Designing a minibinder against a bacterial NifU C-terminal domain protein

The target is a bacterial NIF system FeS cluster assembly NifU C-terminal domain-containing protein.

Target sequence: MSDHENLLQRVEEALDTIRPYLLADAGNVSIIEITDEKVLKIKLLGSCESCPMSIMTLKAGIEQAVKKAVPEIISVEAINITPIDDPNAVLPETLR

Starting binder, the first template: PSKRRRRRYREVKRILKEKYPSKKAERYFESFSPNMVEMYFVILGNATPEEVADFLYEIFRKLQ

This is the structural model for those sequences.
Amino acid sequence: MSDHENLLQRVEEALDTIRPYLLADAGNVSIIEITDEKVLKIKLLGSCESCPMSIMTLKAGIEQAVKKAVPEIISVEAINITPIDDPNAVLPETLR
Amino acid sequence: PSKRRRRRYREVKRILKEKYPSKKAERYFESFSPNMVEMYFVILGNATPEEVADFLYEIFRKLQ
């Protein structure tokens, strides 16, 4: 097992400790990647996708859980908390 | 949720209200379910309700 595969397995195990609580509220989390710099990128799923304040709180909690179990991880980034990362995105004409 | 989970949920919310009295913070914390609060007990491990409340308040403060 490579060091990368070992990190992924350990992170997945850490996430599994909290998944029952996410699932009970119709949410979930998936791993997108662990970067070479040891940043964990995740995607929040279901009910976890839609409230920015709840998303930031959840991200902070996930980061705490992951760093406690897998100290090599330096930070956690949630990809879908900025699903449109263009503040100048043109709205549909019907919404203007 | 279980009786233990509801009790811990109520205790955390009581402490937040008493220790960090703020209408803005109270509205933020009203969105948390008993399941979500219990998750933070799991995340922090061996945490008291006050420690969970402090953790949640610190996150709220940083979002301001």

Every structure and outcome described here comes from computational prediction, and none has been measured.

Q: Binder S31 in helix 2 grazes target S54, and binder E38 in helix 3 rests against target Y21. How does S31R/E38P fare?

A: It scores below the template and is dropped. R31 reaches target M53 and P38 still meets Y21, but binder Y28 loses its hydrogen bond to target T57. Proline may strain helix 3, though the two substitutions cannot be judged separately.

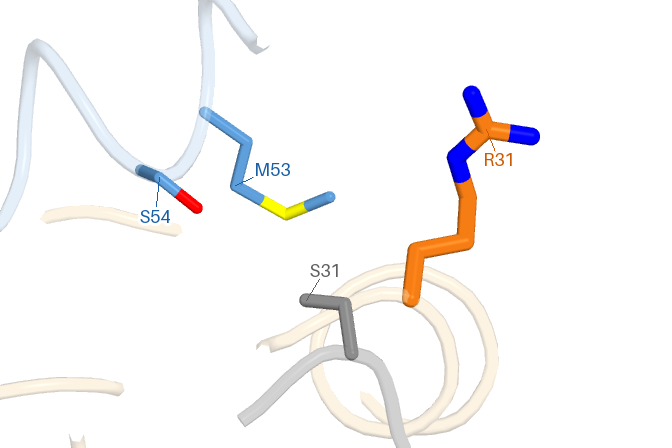
S31R beside target M53 and S54, with the old side chain gray, the new one orange and target residues blue. In every panel, a dashed line is a polar contact in that particular model; a bond that most other predictions lack is treated as absent in the text.

Q: Binder R5 in helix 1 lies against target Y21, while R27 in helix 2 has no steady contact. What follows from reversing both charges with R5E/R27E?

A: The variant scores about level with the template, which stays. Neither glutamate keeps hold of the target, so the contact between R5 and Y21 appears dispensable.

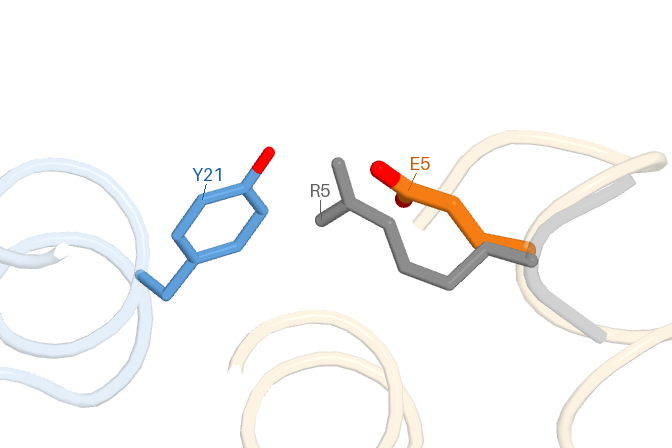
R5E, shown with target Y21.

Q: S33, in the binder loop before helix 3, hydrogen-bonds to target D25. What does S33T do?

A: It makes little difference and is not adopted. T33 keeps the bond to D25, which suggests that either small hydroxyl side chain can serve this carboxylate.

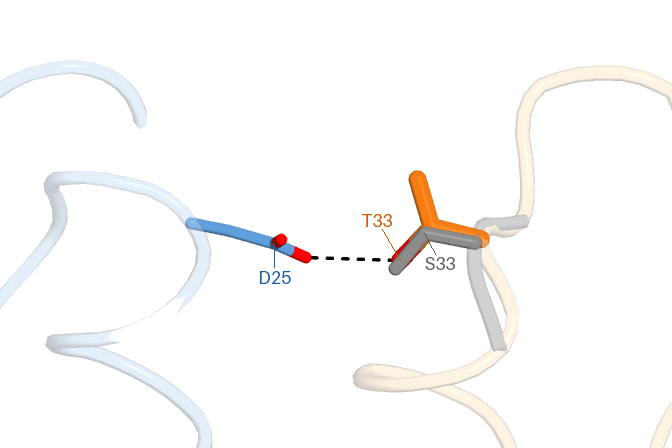
S33T next to target D25.

Q: Binder E30 sits in helix 2 with no lasting target contact. How does E30A compare?

A: The two score about the same, and E30 remains. Alanine makes no steady contact either, as expected for a position outside the interface.

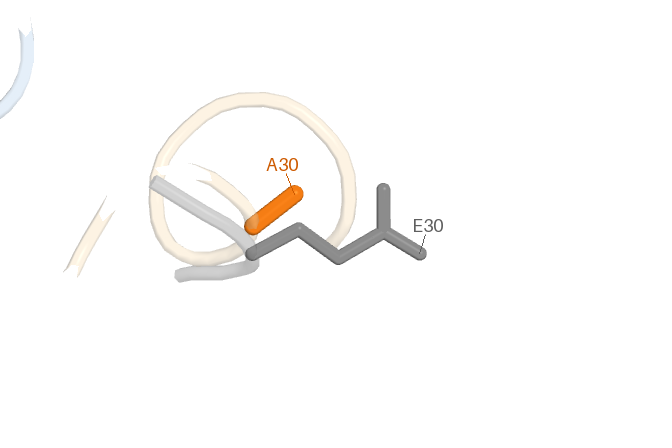
E30A, with no target residue near enough to draw.

Q: Binder Y28 in helix 2 lies against target M53 and T57 and hydrogen-bonds to T57, while binder E38 touches target Y21. What happens with Y28S/E38F?

A: This pair scores below the template and is set aside. F38 still meets Y21, but S28 touches only M53. Serine is probably too short to bring its hydroxyl to T57, although F38 may share in the result.

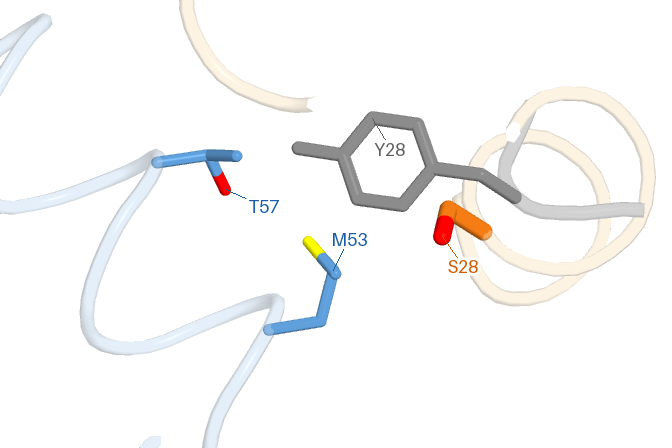
Y28S with target M53 and T57.

Q: S33Y puts a large ring where the binder's serine hydrogen-bonds to target D25. Where does it land?

A: It scores below the template, so S33 stays. Y33 leans on D25 without the hydrogen bond, and binder F32, N35 and M39 lose contact with target T57, A24 and L22, respectively. Unlike threonine, tyrosine seems too bulky to place its hydroxyl here.

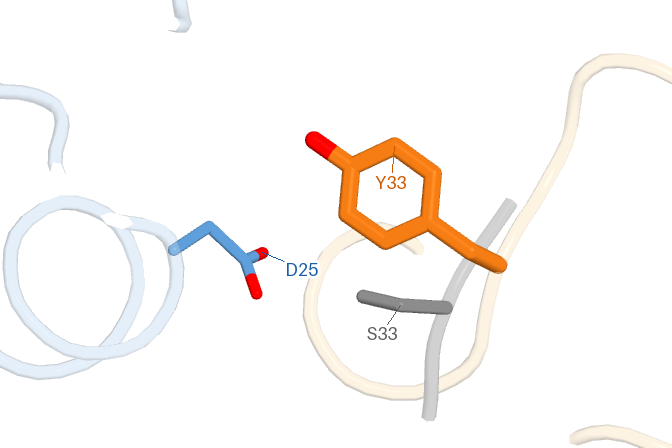
S33Y beside target D25.

Q: What about Y28I alone, which replaces the binder tyrosine that touches target M53 and hydrogen-bonds to T57?

A: The variant scores below the template and is discarded. I28 retains M53 but loses T57 entirely, as serine did. A hydrophobic side chain is apparently not enough, and tyrosine's reach and hydroxyl are the likely advantage.

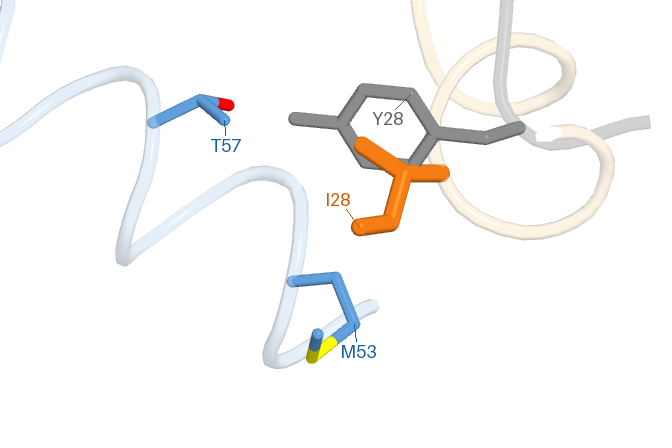
Y28I with target M53 and T57.

Q: In binder helix 3, Y40 covers target T57 and G61 and hydrogen-bonds to the T57 backbone, while L44 brushes target Q64 and K68. What is the effect of Y40R/L44T?

A: It scores far below the template and is rejected. The prediction finds no reliable placement for the binder, so new contacts cannot be read. Burying a charge against the target helix is a plausible cause, but L44T could also contribute.

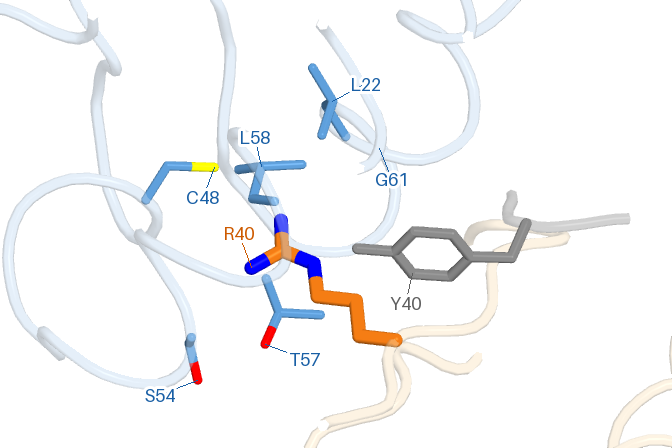
Y40R, with the variant laid onto the earlier design's pose, among target L22, C48, S54, T57, L58 and G61.

Q: Y40F keeps the binder's ring over target T57 and G61 and removes the hydroxyl that bonds to the T57 backbone. How does it score?

A: It scores above the template and takes its place. F40 still covers T57 and G61. Glycine leaves a flat patch on a helix that suits a ring, and the hydroxyl may have cost more to strip of water than its bond repaid.

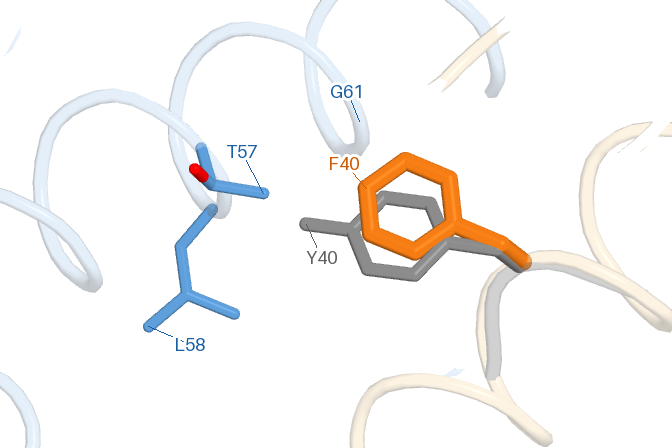
Y40F against target T57, L58 and G61.

Q: Binder E38 touches target Y21, and binder F40 now covers target T57 and G61. What comes of E38F/F40T?

A: The variant scores far below the template and is not kept. F38 maintains contact with Y21, but T40 has no steady partner. Uncovering the patch at G61 is the likeliest explanation, though neither substitution is tested alone.

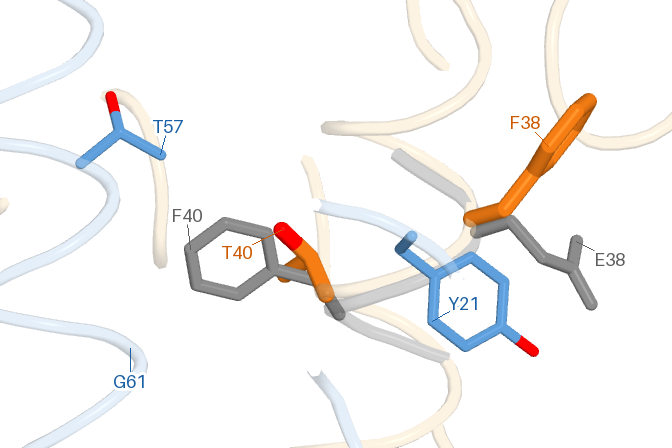
E38F/F40T with target Y21, T57 and G61.

Q: L63, near the end of binder helix 4, rests on target M56 in the current template. What does L63M bring?

A: It scores above the template and is carried forward. M63 touches the same M56, so the contacts do not explain the gain. A flexible, unbranched side chain may simply fit that methionine better.

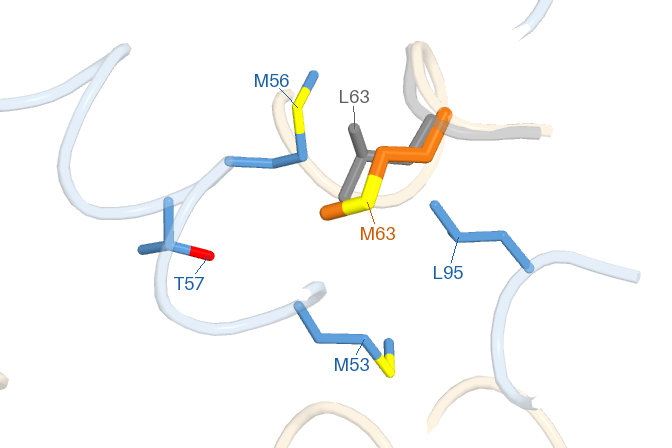
L63M, with the old binder laid onto the new pose, near target M53, M56, T57 and L95.

Q: Binder R5 lies against target Y21, and F55 in binder helix 4 against target Q64. How does R5S/F55N compare?

A: Scoring above the template, it becomes the new one. S5 has no steady contact, while N55 hydrogen-bonds to Q64. Among other shifts, binder S31 gains a backbone hydrogen bond with target S54, and binder M36 trades target L58 for T57. An amide may suit the polar Q64 better than a ring does, but the credit belongs to the pair.

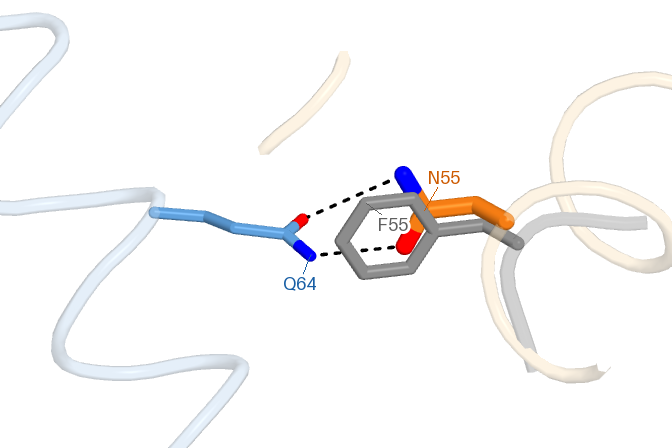
F55N beside target Q64.

Q: Binder E30 still has no steady partner on the target. What does E30A do in this template?

A: It again scores about even and is left out. Binder M36 regains target L58, but A30 stays clear of the interface, so this side chain seems to matter little.

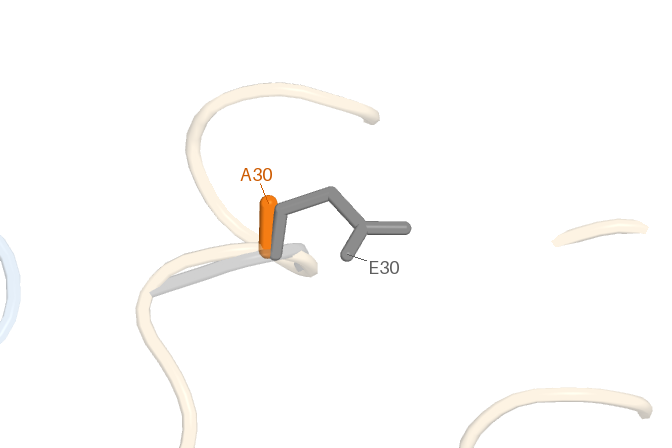
E30A, with no target residue close enough to show.

Q: F40Q puts an amide in place of the binder ring that covers target T57 and G61. What is the result?

A: It scores far below the template, and F40 stays. Q40 only skims target G61 and Q64. This single substitution supports what the arginine and threonine variants suggested, that the patch favors a broad, mostly nonpolar ring.

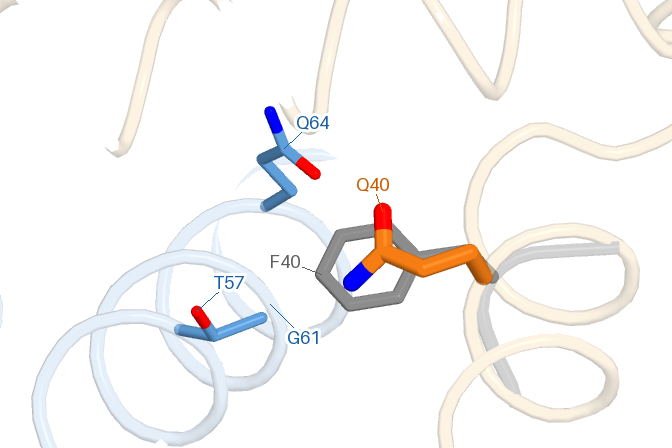
F40Q with target T57, G61 and Q64.

Q: Binder Y28 touches target M53 and hydrogen-bonds to T57, and binder N55 hydrogen-bonds to target Q64. How does Y28K/N55T fare?

A: The pair scores far below the template and is dropped. K28 keeps only M53, T55 hardly reaches Q64, and the backbone bond between binder S31 and target S54 disappears. The combined loss of hydrogen bonds probably outweighs the packing gained elsewhere.

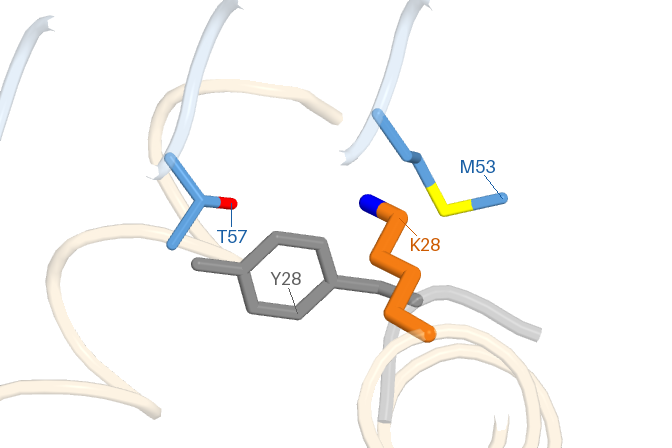
Y28K near target M53 and T57.

Q: N35, early in binder helix 3, touches target A24 and D25 and hydrogen-bonds to D25, while binder E38 meets target Y21. What happens with N35K/E38L?

A: It scores below the template, which is retained. L38 stays on Y21, but K35 only brushes target P20, Y21 and A24, and binder S33 also loses its bond to D25. Despite its complementary charge, lysine may be too long to serve D25 from here. The share due to E38L is unknown.

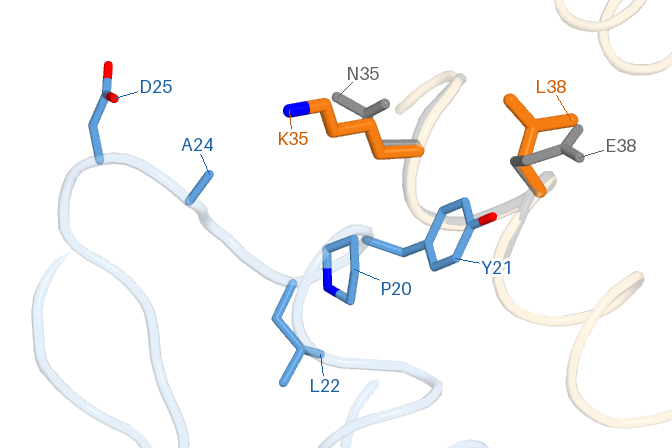
N35K/E38L with target P20, Y21, L22, A24 and D25.

Q: Binder S5 has no steady contact, and F32 in the binder loop now only grazes target T57. Where does S5A/F32L land?

A: It scores above the template, and both substitutions are kept. A5 remains off the target, while L32 settles against T57. Leucine may fit this space better and alanine may steady helix 1, but their effects are not separated.

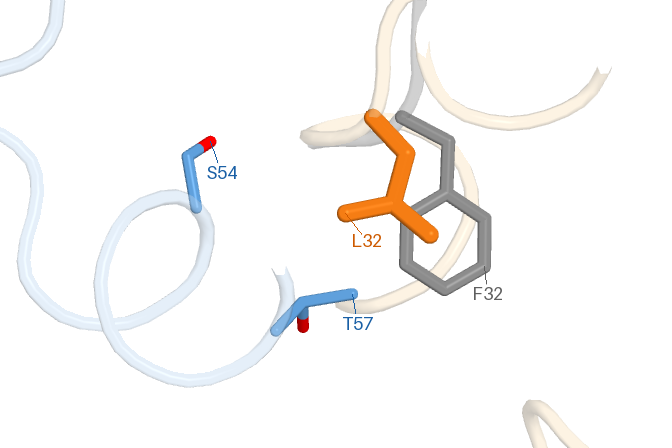
F32L beside target S54 and T57.

That variant is the best overall. It differs from the start by R5A/F32L/Y40F/F55N/L63M, scores far above it, and has a confidently predicted interface.

Final binder: PSKRARRRYREVKRILKEKYPSKKAERYFESLSPNMVEMFFVILGNATPEEVADNLYEIFRKMQ

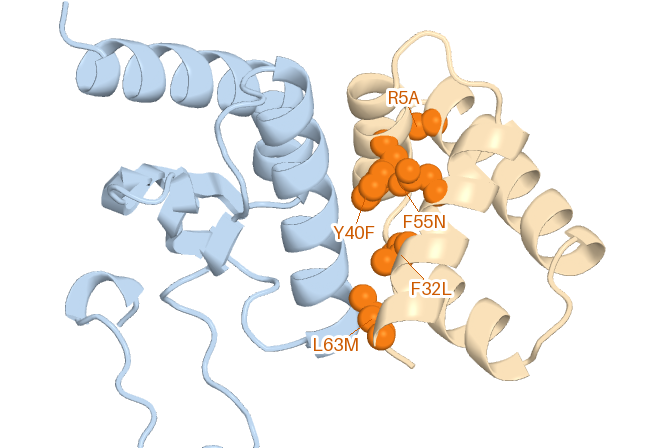
The whole final complex, with the target pale blue, the binder pale orange and side chains that differ from the start as orange spheres.

The predictions favor a binder whose helix 3 lays a hydrophobic face on the target's helices. Position 40 is the clearest case, calling for an aromatic ring over target T57 and G61, with phenylalanine ahead of tyrosine. Binder M39, V42 and I43 extend that face across target I18, Y21, L58 and A65, though they were never varied. At the edges, methionine at 63 is preferred to leucine against target M56, and leucine at 32 belongs to a favored pair.

Around this core, the predictions favor polar groups of suitable length: tyrosine at 28 to reach target T57, serine or threonine at 33 for target D25, and probably asparagines at 35 and 55 for target D25 and Q64. Binder positions 5, 27 and 30 appear tolerant. To preserve predicted binding, avoid small, polar or charged replacements for the ring at 40, the loss of tyrosine at 28, and long or bulky side chains facing D25. Every variant that replaces binder E38 also scores below its template, but always with a second substitution, so that position's preference remains open.